Fitting an antibody to an acyl carrier protein

How does an antibody grip a surface where acidic side chains, which prefer water, lie beside hydrophobic ones, which prefer burial? That is the problem posed by this site on a Lactobacillus acyl carrier protein.

Here is the target: MKDKLIEILKENLEIDDDTLRTINSKTILFGPLTETGFDSIDAMAYIAGLRREFNIPNDQNITLDNIISIEATTNWLKEKKYAI

And here is our starting antibody Fv: VH: EVQLVESGGGLVQPGGSLRLSCAASGFTFSRNMIHWVRQAPGKGLEWVASISLKYGITYYADSVKGRFTISADTSKNTAYLQMNSLRAEDTAVYYCARSQSFYFLYWGQGTLVTVSS VL: DIQMTQSPSSLSASVGDRVTITCRASQRVYDLNVFAWYQQKPGKAPKLLIYSATNLQSGVPSRFSGSRSGTDFTLTISSLQPEDFATYYCQQYDFTGYYTFGQGTKVEIK

Predicted complex (target, then binder):
């Protein structure tokens, strides 16, 4: 799951290699405490990538708490049954 | 240390034009979003425009769309707000702000624009 | 567009009072955690207090708190201090690139 979500970040966001290498499952991706410096357009791009990869309907809400880290995203995808 | 310094405010007649500048320092300018937020005297905050330098995308409030243009010069670490066809209701202090994700963490001191005959 | 309506528009309070400010979104939004509170003192730029509706920004005193119930967002100051007399604004982001502020709540000394 971690590697798949890292690929989604790589494919959908403009990320420098140094930032990408620092991302682990608990890295805070978004918000004022962000460790990556991702902006609101990065967040929209990540959400769009998640919807495509996991066939998430457009009317399914995805919140900041759901995507704040790879671990949070993984847990949310499993909870909603979008991933095994 | 993050700093944002606005300049270019002043008195202008209705229908006139003015260009505001926002000089930025203390962060990687080309990888950030910059915003203009205004405040009419005695009134509340109004978001005006945003630019993402990383993605080359701009956004405008409906109240200024077609009249204002946000831009940036990465070689000077400076964002601009070109304001055309100015109206009395455009009178405000104009703040430059940097967001972190969805939130305006860093603000300049503001520059006053007065649109009056 | 989503309208943000703050209440009250102004209030008078004494040092030590519990103060509550409410902001209501005009419609239900699916991504409601993108919501913030700002403090502004006269002649100064706004300062972020609360992000994601409930999270305290670094350096903000613990007497400030945020909460949410449906489309209603609340800022509470548990025991008002002299430095808290200011105007407070809510803000949301609509995930289409647009930001909206509430009209503000002025907190004055009684």

Every structure and binding outcome that follows is computed, not measured. H: and L: mark the antibody's heavy and light chains, target residues have no prefix, and numbering is sequential along each chain. Each variant is compared with the baseline, the best design so far, and only improvements carry forward.

We first model L:D31R, and it appears to impair binding. The original CDR-L1 aspartate hydrogen bonds to the backbone of I62. Arginine cannot accept such a bond, a possible cause, although the variant yields no reliable structure to inspect.

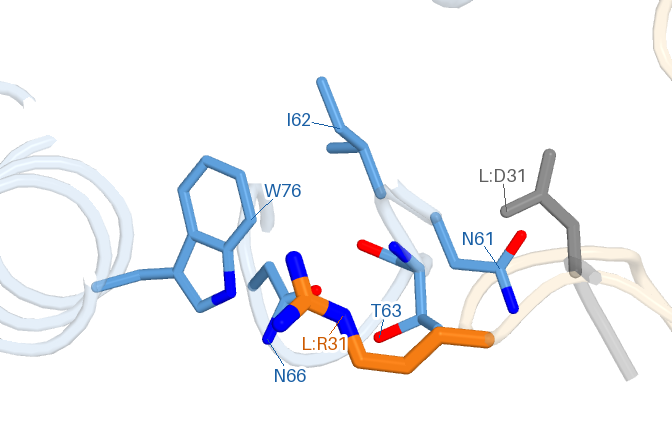
L:D31R is overlaid on the earlier pose near N61, I62 and T63, with the old side chain gray, the new one orange and target residues blue. Throughout, dashed lines are the polar contacts of just the one model drawn; the discussion ignores those that don't recur across predictions.

H:S101H is predicted to be strongly affinity-reducing. This CDR-H3 serine nestles against G31 and hydrogen bonds to the backbones of G31 and F38. The variant cannot be placed with confidence; histidine is probably too bulky for so close an approach.

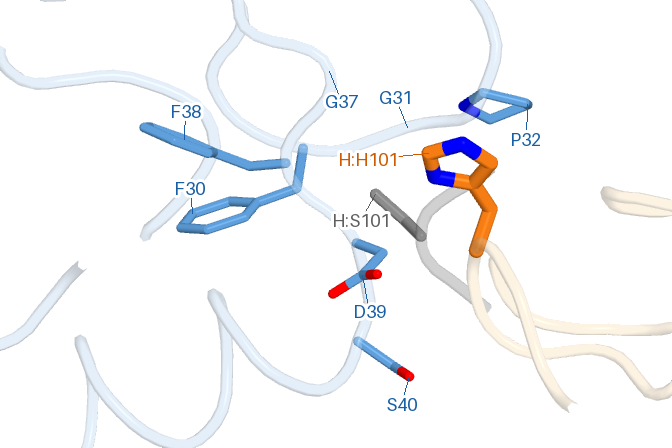
H:S101H is shown with G31, F38 and their neighbors.

After H:L105F, predicted affinity is lower. Leucine, also in CDR-H3, rests against P32. A larger, rigid ring may fit that space poorly, but its position is uncertain.

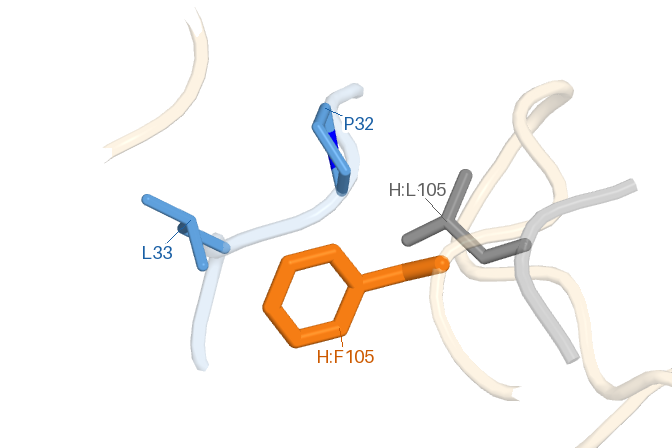
H:L105F appears beside P32 and L33.

Next we model H:K54F, and it appears to impair binding severely. The CDR-H2 lysine lies against E14, hydrogen bonds to its backbone and forms a salt bridge with D42. No dependable pose emerges with phenylalanine, which offers these acids neither a charge nor a side-chain donor.

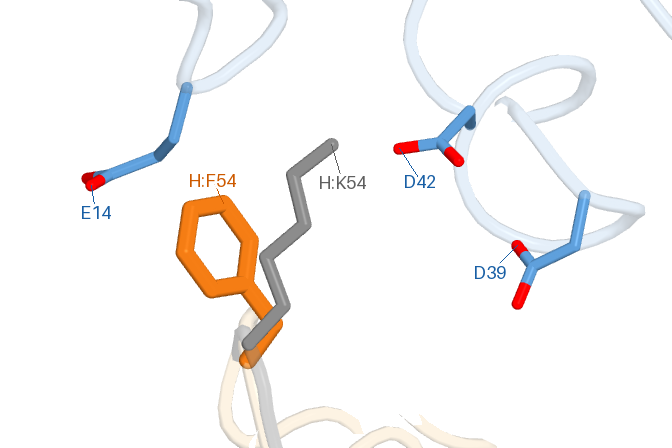
H:K54F is shown with E14, D39 and D42.

L:Q57F is predicted to be affinity-enhancing. In CDR-L2, glutamine only grazes P32, whereas phenylalanine covers both P32 and L33. Nearby, H:Y103 gains contact with G31, and L:L48 with P32. Burying more of this nonpolar loop plausibly explains the gain, and the variant becomes our baseline.

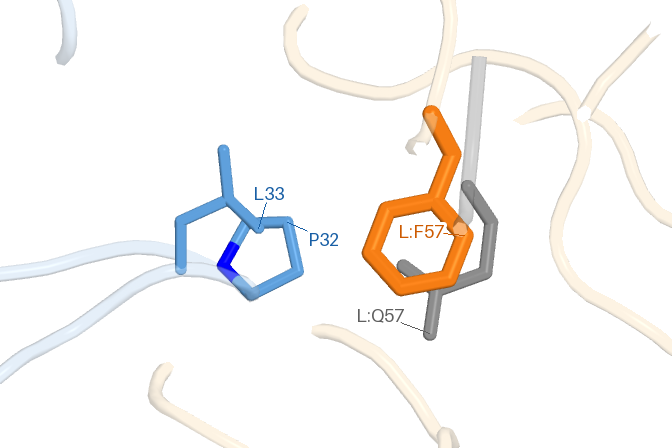
L:Q57F appears with P32 and L33.

After H:S52K, computed affinity is lower. The CDR-H2 serine hardly reaches D39 and I41; lysine contacts both and forms salt bridges with D39 and D42. That sounds attractive, but H:K54 loses its own bridge to D42, and H:Y55 loses its hydrogen bond and packing there. The new charge seems to compete with established partners.

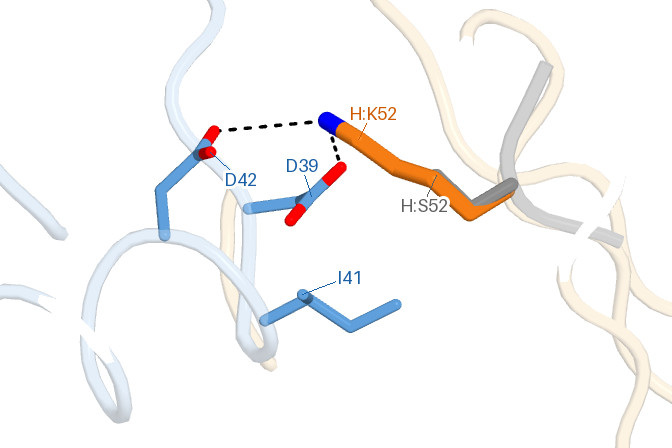
H:S52K is shown among D39, I41 and D42.

Now we model L:Y30K+L:Y93F, and the pair appears to enhance binding. In the baseline, L:Y30 only brushes R51 and N61. Lysine hydrogen bonds to the backbone of N58, despite the like charge of R51 nearby. In CDR-L3, L:F93 keeps the tyrosine's contacts with S40 and M44. Meanwhile, L:D31 gains packing against I47 and a bond to the I62 backbone, and L:L32 meets A43. CDR-L1 may be seating better, but we cannot credit either mutation alone. Both join the baseline.

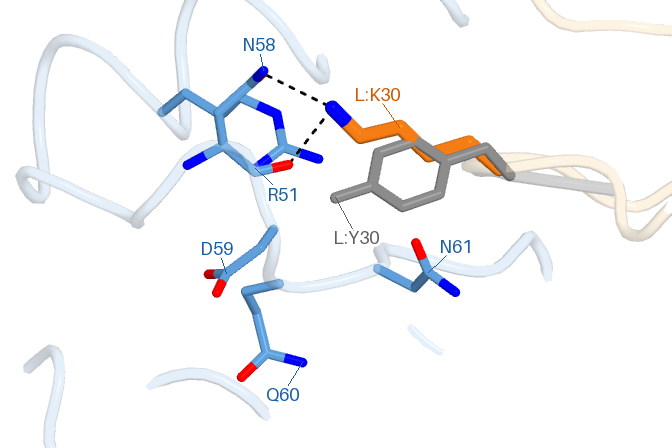
L:Y30K is shown near R51, N58 and N61.

H:I57F+H:S101G is predicted to be roughly affinity-neutral. Phenylalanine leans on I41 as isoleucine does. Glycine gives up serine's packing against F30 and G31 and its bonds to G31 and F38, but makes a backbone bond with S40. L:Y99 also bonds to S40 and L:F57 picks up L33, while H:Y103 loses G31. Gains and losses may cancel, and we keep neither mutation.

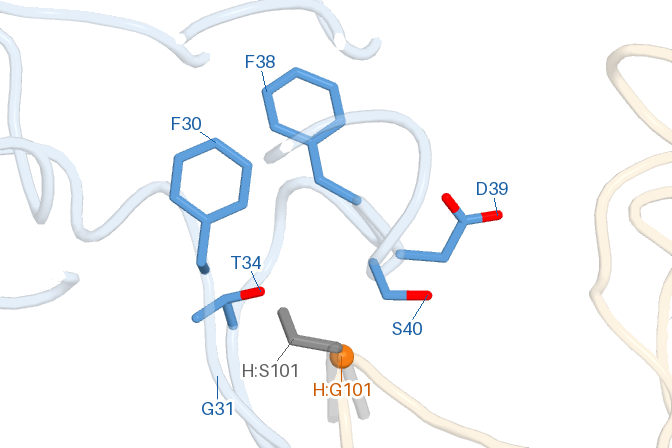
H:S101G appears with F30, G31, F38 and S40.

After L:Y99W, predicted affinity is higher. The CDR-L3 tyrosine scarcely touches S40, while the broader tryptophan ring settles against it, probably filling spare room. H:S101 also gains a backbone bond with F38, and L:F57 contacts L33. This is our new baseline.

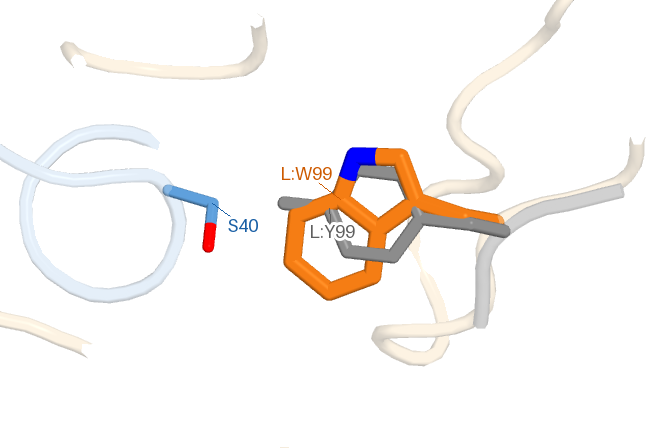
L:Y99W is shown beside S40.

We then model H:N32Y, and binding appears essentially unaffected. The CDR-H1 asparagine has no stable target contact, and tyrosine merely skims G37. H:K54 gains a salt bridge with D39, but H:R31 loses its bond to the E14 backbone, perhaps an even trade. The baseline stays.

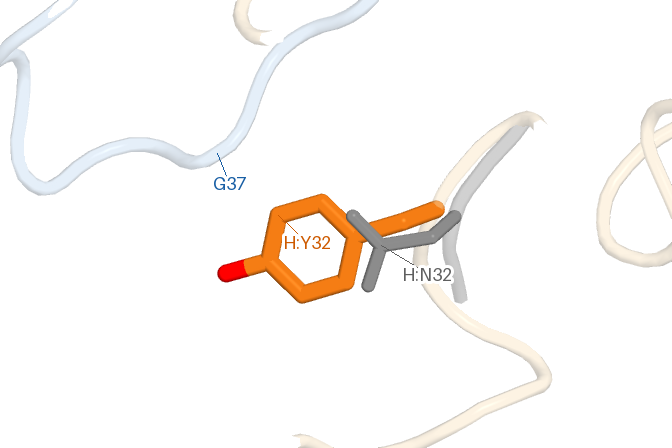
H:N32Y appears near G37.

H:R31A+H:S52L is predicted to be sharply affinity-reducing. The CDR-H1 arginine bonds to the E14 backbone and forms a salt bridge with D16, neither of which alanine's side chain can do. Leucine adds bulk where serine lightly touches D39 and I41. With paired mutations and no trustworthy pose, we cannot divide the blame.

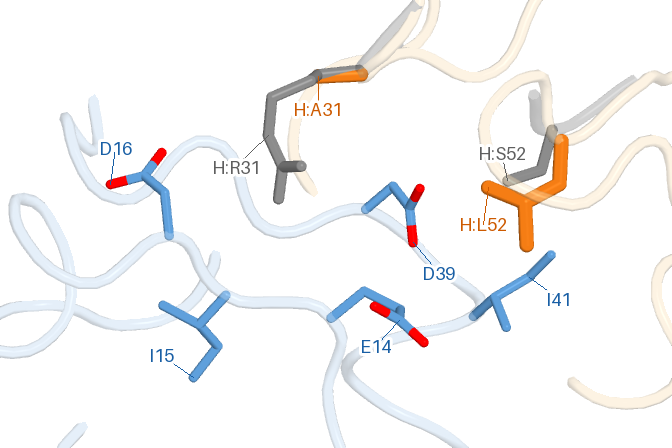
H:R31A+H:S52L is overlaid on the earlier pose near E14, D16, D39 and I41.

After H:R31S alone, computed affinity is far lower. The links to E14 and D16 disappear, leaving serine with a glancing contact at I41. This acidic loop seems to need the reach and positive charge of arginine, which alanine also lacks.

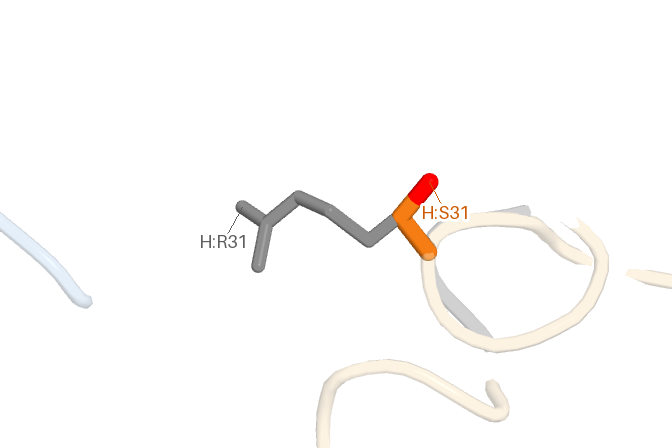
H:R31S is shown with the old binder laid onto the new pose, with no target residue close enough to draw.

When we model H:Y55Q, binding appears greatly impaired. This CDR-H2 tyrosine lies across E14, I41 and D42, hydrogen bonding to D42 and the E14 backbone. Glutamine keeps only the I41 contact and the D42 bond. H:R31 also loses its bond to E14, and H:S101 its backbone-to-backbone bonds with F38 and S40, suggesting that the ring steadies the wider interface.

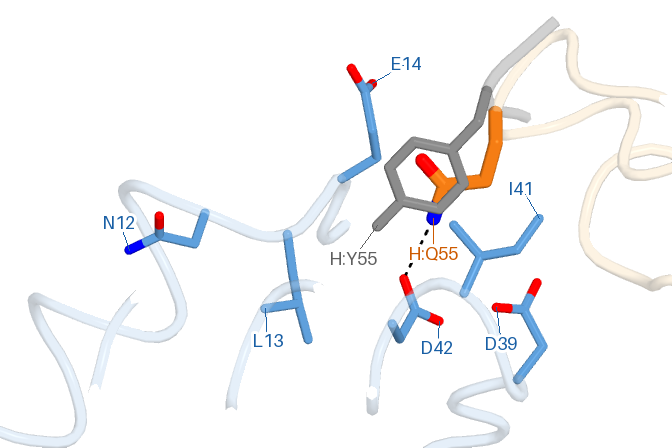
H:Y55Q is shown with E14, I41 and D42.

H:Y103F is predicted to be affinity-reducing. The CDR-H3 ring keeps G31 and P32 and adds L64, while H:R31 bonds to T19 and H:Q100 meets T34. However, H:R31 loses its E14 bond, and H:S101 its backbone-to-backbone bonds with F38 and S40. Those losses may outweigh the gains, though the contacts do not explain why the hydroxyl matters.

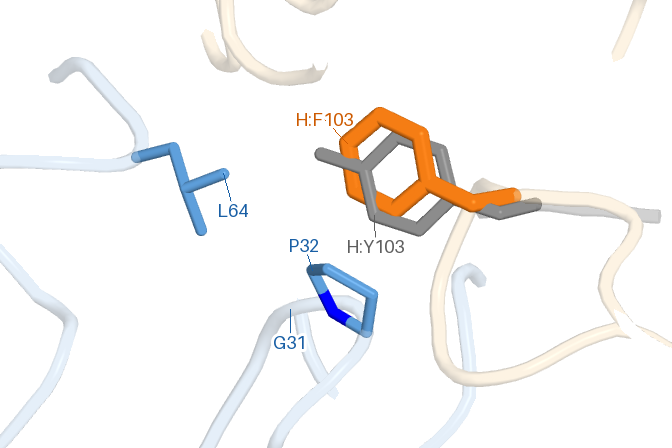
H:Y103F appears with G31, P32 and L64.

After H:N32Y+L:F95Y, predicted affinity is about the same. Neither residue at H:32 holds a steady contact. In CDR-L3, phenylalanine sits against M44 and I47, whereas the more polar tyrosine just brushes M44. Again H:K54 gains a bridge to D39 and H:R31 loses its E14 bond. The contacts leave unclear why reduced packing costs so little, and the baseline stands.

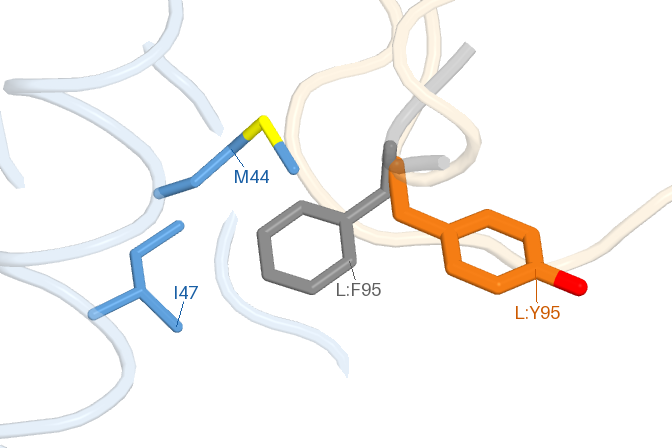
L:F95Y is shown beside M44 and I47.

The best design therefore carries L:Y30K+L:Q57F+L:Y93F+L:Y99W, and it is predicted to bind far better than the start, with a confidently modeled interface.

Here is its sequence: VH: EVQLVESGGGLVQPGGSLRLSCAASGFTFSRNMIHWVRQAPGKGLEWVASISLKYGITYYADSVKGRFTISADTSKNTAYLQMNSLRAEDTAVYYCARSQSFYFLYWGQGTLVTVSS VL: DIQMTQSPSSLSASVGDRVTITCRASQRVKDLNVFAWYQQKPGKAPKLLIYSATNLFSGVPSRFSGSRSGTDFTLTISSLQPEDFATYYCQQFDFTGYWTFGQGTKVEIK

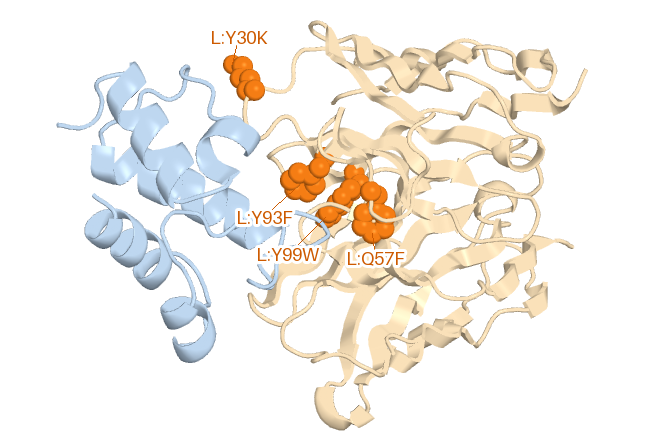
The final complex shows the target in pale blue and the binder in pale orange, with side chains that differ from the start as orange spheres.

So what does this target want? At the acidic patch of E14, D16 and D42, the predictions favor long, positive side chains at H:31 and H:54, with tyrosine at H:55 for both packing and hydrogen bonding. Against the backbone around G31 and F38, they favor a small residue at H:101, and against that of I62, aspartate over arginine at L:31.

Around P32 and L33, they favor a largely nonpolar cover: phenylalanine at L:57, leucine at H:105 and tyrosine, with its hydroxyl, at H:103. Near S40 they favor tryptophan at L:99, while phenylalanine at L:93 and lysine at L:30 are supported only as a pair.

Finally, the predictions argue against adding bulk at H:101 or H:105, stripping the charge from H:31 or H:54, or placing a lysine at H:52 to compete for an acid that already has partners.